Biochemist: This site on hypoxanthine/guanine phosphoribosyltransferase from Methanosarcina acetivorans mixes greasy side chains with charges of both signs. How does a 93-residue minibinder cover the first while satisfying the second?

The target is: MLERLKDSLVNSPVIKRGEYNYFIHPISDGVPSIDPRLIEEIANYIIRIADMDVDTILTIEAMGIPVANALSLKTGIPLTIVRKRPYFLEGEVELSQSTGYSKGVLYINGLKKGDRVVIVDDVISTGGTLLALVKALQNMGVEITDVISVIGRGAGYFKLRELGVEPKILVTIDVSEKGVEIQDVFGDQ

The starting binder is: MEEEWDRLLERAYEALFERGFGSERAYVEFAERLAPVADREDREALVRIMAEGGRGLPDRLYVFLQRLARKSKDKSEEQQAAIIAVIAELLER

The predicted pose of the binder on its target:
Amino acid sequence: MLERLKDSLVNSPVIKRGEYNYFIHPISDGVPSIDPRLIEEIANYIIRIADMDVDTILTIEAMGIPVANALSLKTGIPLTIVRKRPYFLEGEVELSQSTGYSKGVLYINGLKKGDRVVIVDDVISTGGTLLALVKALQNMGVEITDVISVIGRGAGYFKLRELGVEPKILVTIDVSEKGVEIQDVFGDQ
Amino acid sequence: MEEEWDRLLERAYEALFERGFGSERAYVEFAERLAPVADREDREALVRIMAEGGRGLPDRLYVFLQRLARKSKDKSEEQQAAIIAVIAELLER
């Protein structure tokens, strides 16, 4: 299951940036290109495992968008995108987030109390972005049916459990100077 | 009843995606036969699903069944079992 995703991950180039090993992958980086068969494999798997009975699919720019858009097209469910710039619209919600590399402000538009969302993200690493998003949605009274990340590395997502959220991570990886190694596949036993 | 809905949804996934119904027309017929177990709002959703058709038809029907399962939990257990039985029979086609 998820054979294209696993194969592409183990063949990802890894570059060293200080003490950190970056993997480069079409899903996380859009580089070199995103194969439509890879995206469709991922979207099909998410539909199988996630509660998709929602008002909208929620993702964060930029690299959550390709997978979330594929889901939107396949299911007919709208796509809502958390942005990195404000639009100053009525009801816009601002939230701060931090990652292992940067801090930033995110802006939520188009959601209101009682909305049901499924969150789809490309990679969870430190979990700071998803943690901030989940907190903001809960404060807004938005119901989160599932939190999905295509790729996971690190332990950041454990903090989401404190908010009552258990993310579903399609493929968990370890990244070293020697490359990418698959650690777990969601629903594979 | 929750476990029975979960098992039905797993069977639906297998029928809609793994086995398949063999043609777009067969999926449309499945959608038509779901109408009696849906309320007015969901019947309108089925009409839109059928009109749109195409390669996303199995996906949209599966999500529709998830919605139906959620909305049916407010009904009596007898009503839920009857709905599950209808859907299970339709999946066996």

Structural biologist: Every structure and binding effect here comes from computation, not measurement. The binder's fourth helix lies across target I47, M52 and T75 and reaches the charged D53 and K74, while its first helix meets target R48. We compare each candidate with the reference, the best design so far.

Biochemist: Binder E18, in the first helix, forms a salt bridge with target R48. If E18W were the only difference, would binding stay the same?

Structural biologist: No, it is predicted to fall sharply, and no reliable bound arrangement emerges. Tryptophan cannot supply a countercharge for the arginine, and its bulk may also interfere.

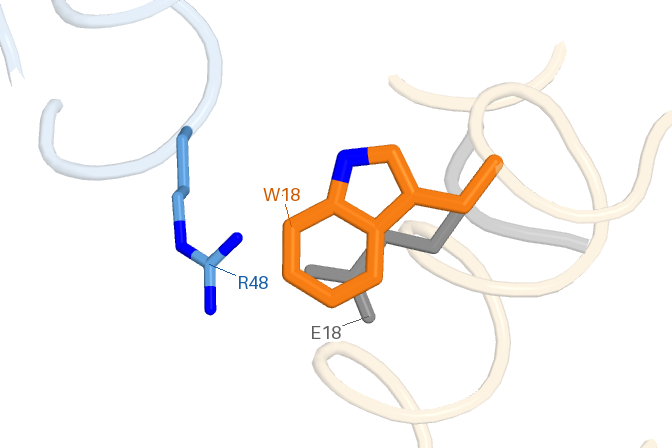
E18W beside target R48, with the old side chain gray, the new one orange and target residues blue. The close-ups each come from a single predicted structure, whose polar contacts are dashed; the text counts only contacts that most of the models share.

Biochemist: Binder G56, in a loop, just grazes target K74. Would G56S tighten or loosen the grip?

Structural biologist: Neither, the prediction suggests. Serine rests against K74, but so small a contact apparently adds little. Glycine stays.

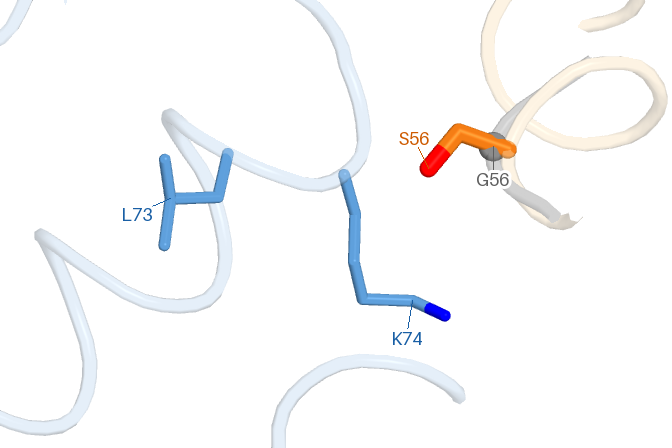
G56S with target L73 and K74.

Biochemist: Binder E10, in the first helix, only brushes target R48. How does E10D alter recognition?

Structural biologist: Predicted recognition is essentially unchanged. The shorter aspartate makes no lasting contact, which suggests the original touch matters little. We stay with E10.

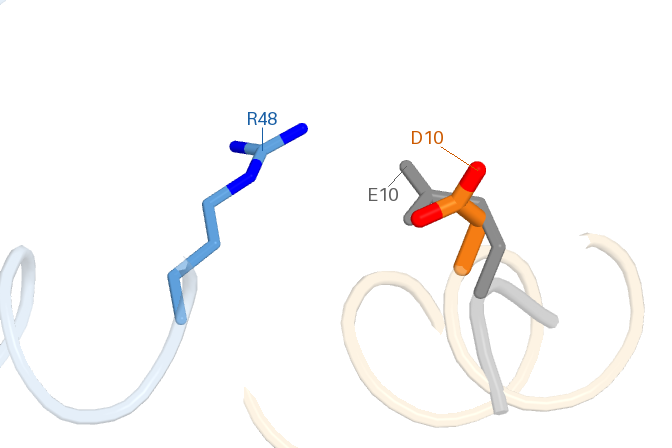
E10D with target R48.

Biochemist: Binder V63, in the fourth helix, nestles against target M52 and T75. A colleague wonders how V63W compares with the reference. Your opinion?

Structural biologist: It is expected to bind far more poorly, and the binder cannot be placed with confidence. A spot that suits compact valine probably has no room for an indole ring.

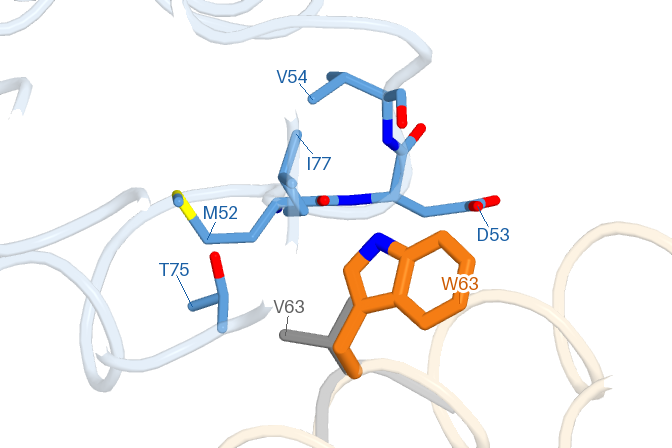
V63W laid onto the earlier design's pose, with target M52, D53, T75 and I77.

Biochemist: Binder R60, in the same helix, hydrogen-bonds to the backbone of target L73 and leans on T75. Your call on R60Q: keep, cut or indifferent?

Structural biologist: Cut; modelled binding worsens greatly, leaving the docking uncertain. Glutamine is shorter and may miss a backbone bond that this particular reference relies on.

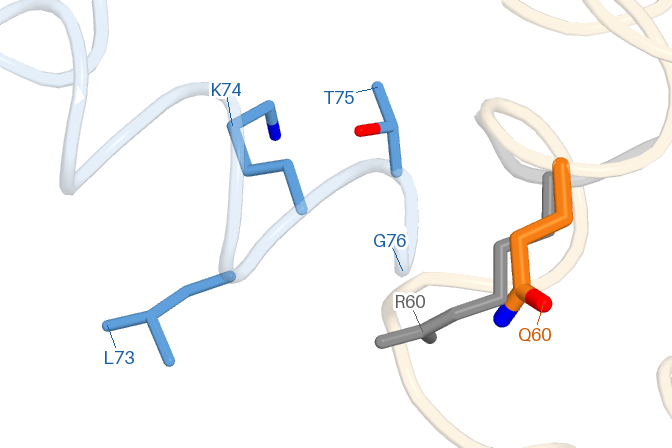
R60Q with target L73, K74, T75 and G76.

Biochemist: Binder Y62, also in the fourth helix, covers target I47. With Y62E alone, would binding hold steady?

Structural biologist: No, a steep drop is predicted, with no convincing complex. The likely cost is trading an aromatic ring for a carboxylate, which prefers water to an isoleucine surface.

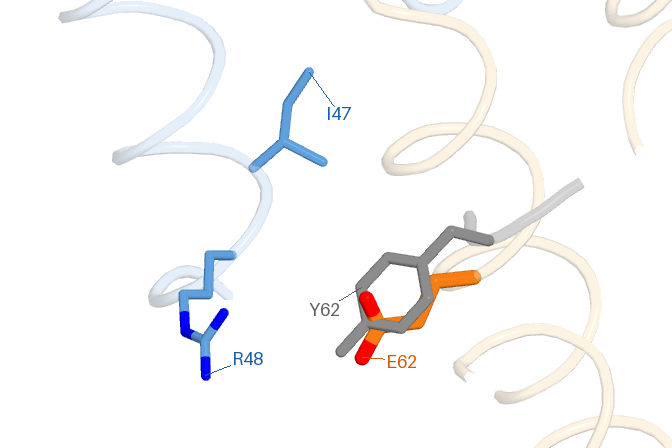
Y62E laid onto the earlier design's pose, with target I47 and R48.

Biochemist: Back to binder G56 and its glancing contact with target K74. Would G56H tighten or loosen the grip?

Structural biologist: Tighten it, by prediction, so this becomes the reference. Histidine lies against K74, and binder R60 gains a hydrogen bond to that lysine's backbone. The ring offers more surface than serine and may help seat the neighbouring helix.

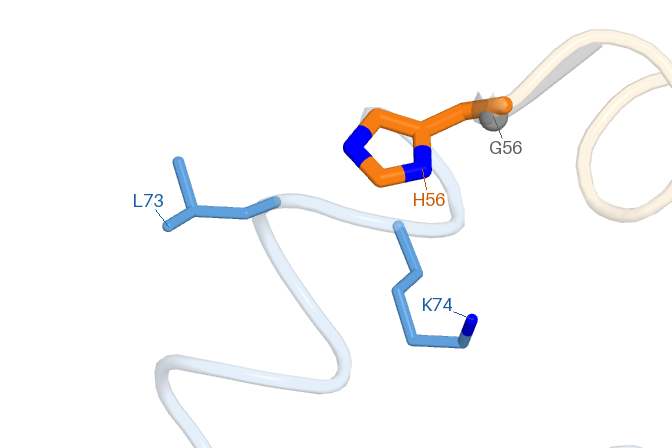
G56H with target L73 and K74.

Biochemist: Binder R60 now bonds to the backbones of target L73 and K74 and still touches T75. What does R60S do to recognition?

Structural biologist: Computed recognition worsens greatly, and no dependable pose remains. Serine is probably too short either to make those bonds or to cover T75.

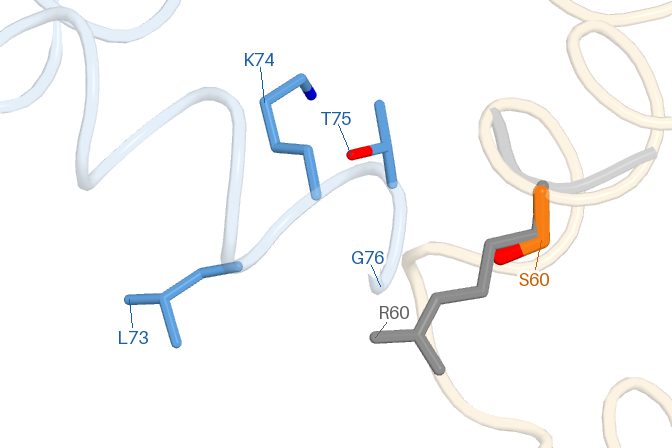
R60S with target L73, K74, T75 and G76.

Biochemist: Binder R67, in the fourth helix, rests against target D53. What should I tell my colleague about R67E?

Structural biologist: That it is predicted to bind much more weakly than the reference. Its contacts cannot be assigned, but an acid beside D53 would plausibly be repelled.

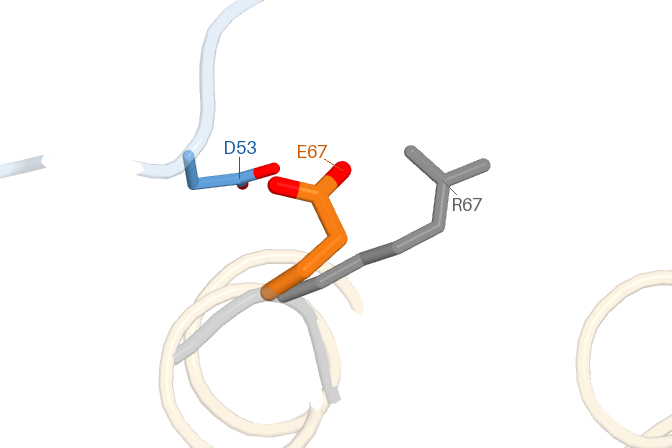
R67E laid onto the earlier design's pose, with target D53.

Biochemist: Now F17M+R60Q+Y62F. Binder F17, in the first helix, has no stable contact, R60 holds the backbone of target L73 and K74 and touches T75, and Y62 covers target I47. Keep, cut or indifferent?

Structural biologist: Keep; predicted binding improves, and all three mutations enter the reference. M17 skims target N44, Q60 retains T75 without the backbone bonds, and F62 still covers I47. Binder Y13 gains a hydrogen bond to the backbone of N44, while binder V63 loses touch with T75.

No single mutation can take the credit. R60Q alone fares badly in the starting design, so its effect seems to depend on context. Perhaps binder H56 or the accompanying mutations compensate.

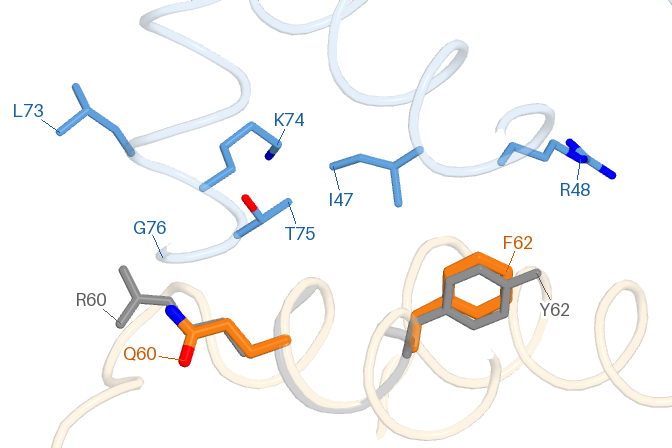
R60Q and Y62F with target I47, R48, L73, K74 and T75.

Biochemist: Binder A45, in the third helix, has no persistent target contact. If only A45R changed, would binding be the same?

Structural biologist: No, it is computed to increase, and this candidate becomes the reference. The arginine has no persistent contact either, so the contacts do not explain the gain.

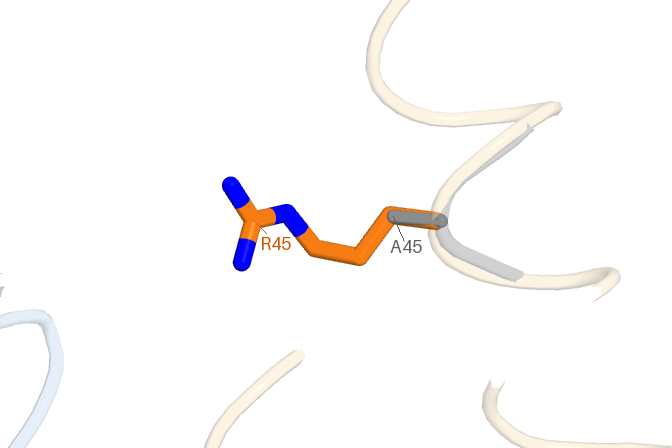
A45R, with no target residue close enough to draw.

Biochemist: Binder Y13 bonds to the backbone of target N44 and lies along R48. Binder H56 meets target K74, and binder R67 now both touches and salt-bridges target D53. Would Y13F+H56Y+R67D tighten or loosen the grip?

Structural biologist: Loosen it severely in the prediction, with no trustworthy placement. Phenylalanine lacks the hydroxyl that probably bonds to N44, tyrosine enlarges the loop residue, and aspartate sets a negative charge near D53. Repulsion would agree with R67E, but the three effects cannot be separated.

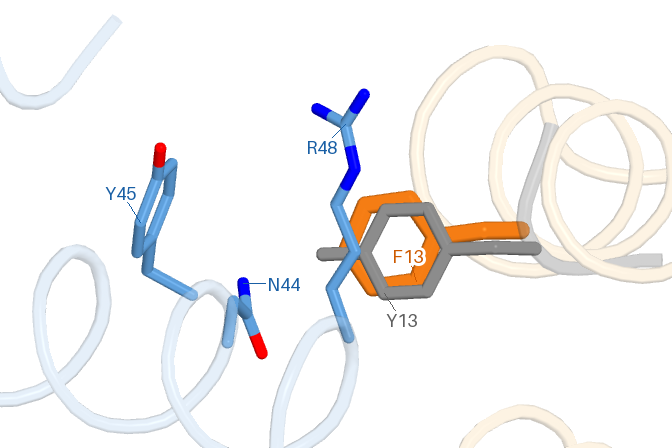
Y13F with target N44, Y45 and R48.

Biochemist: Binder E89, in the fifth helix, makes no regular contact with the target. How does E89R alter recognition?

Structural biologist: Modelled recognition becomes far worse. R89 also stays off the target, while binder M17 gains contact with target I47 and binder Q66 bonds to that residue's backbone. Those additions do not account for the loss; the charge reversal might disturb the binder itself.

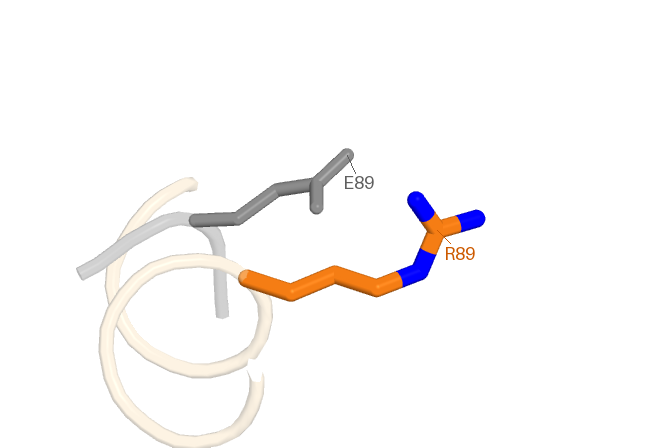
E89R, with no target residue near enough to show.

Biochemist: Binder R25, in the second helix, also lacks a steady partner on the target. My colleague asks where R25E stands against the reference.

Structural biologist: Expected binding is comparable. Glutamate finds no partner either, so this position seems to tolerate either charge. R25 stays.

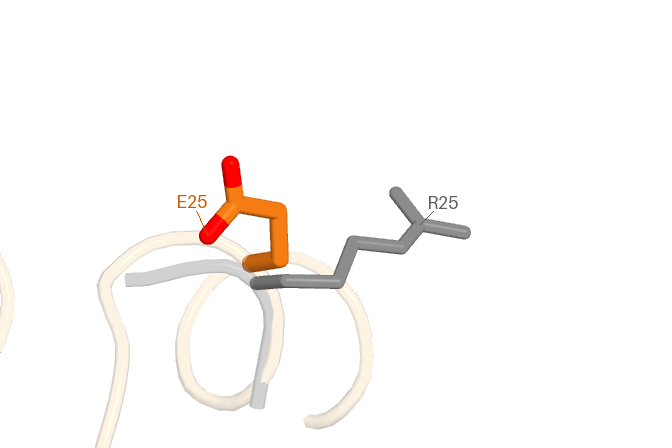
R25E, with no target residue within drawing range.

Biochemist: Binder R40, in the third helix, and D74, in a loop, have no lasting target contacts, while H56 rests on target K74. Your call on R40P+H56S+D74G?

Structural biologist: Cut; predicted binding worsens. S56 hydrogen-bonds to the backbone of target L73 instead of resting on K74, and binder D59 loses contact with target I47. Losing the ring may matter, but proline can strain a helix and glycine can loosen a loop, so the cause is unresolved.

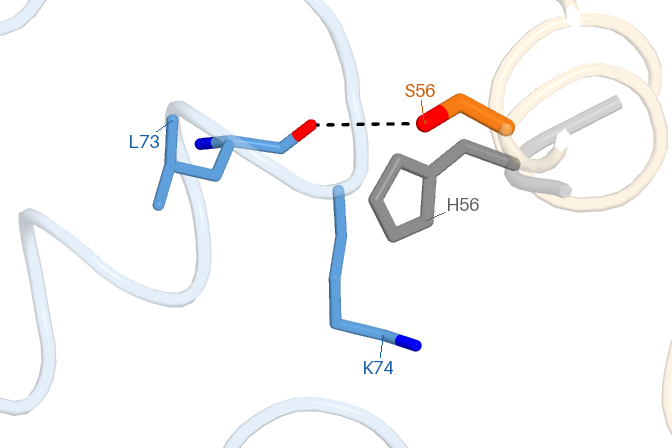
H56S with target L73 and K74.

Biochemist: Which design comes out best overall?

Structural biologist: The one carrying F17M+A45R+G56H+R60Q+Y62F. It is predicted to bind far better than the start, with a confidently modelled interface.

Its sequence is: MEEEWDRLLERAYEALMERGFGSERAYVEFAERLAPVADREDRERLVRIMAEGGRHLPDQLFVFLQRLARKSKDKSEEQQAAIIAVIAELLER

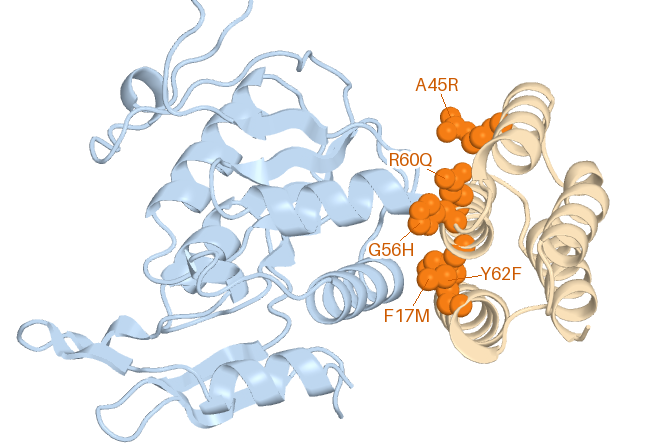
The final complex, with the target pale blue, the binder pale orange and side chains that differ from the start as orange spheres.

Biochemist: So what does this target want from a binder?

Structural biologist: The predictions favor a snug nonpolar centre, with an aromatic ring at binder position 62 over target I47 and a compact valine at 63 against target M52. Around it they favor complementary charges: binder E18 for target R48, binder D59 for target K74, and binder R67 and R70 for target D53. Binder Y13 bonds to the target backbone at N44, and Q66 does so at A50 and M52. The roles of D59, Q66 and R70 rest on modelled contacts alone.

At the edge, histidine at binder position 56 is favored against target K74. Position 60 seems to need a side chain long enough to reach target T75, either arginine or, in suitable company, glutamine. The predictions argue against great bulk at 63, acids at 62 or 67, serine at 60 and tryptophan in place of the acid at 18. Away from the interface they favor arginine at binder position 45 and keeping glutamate at 89, so a lack of contacts does not make a position free to change.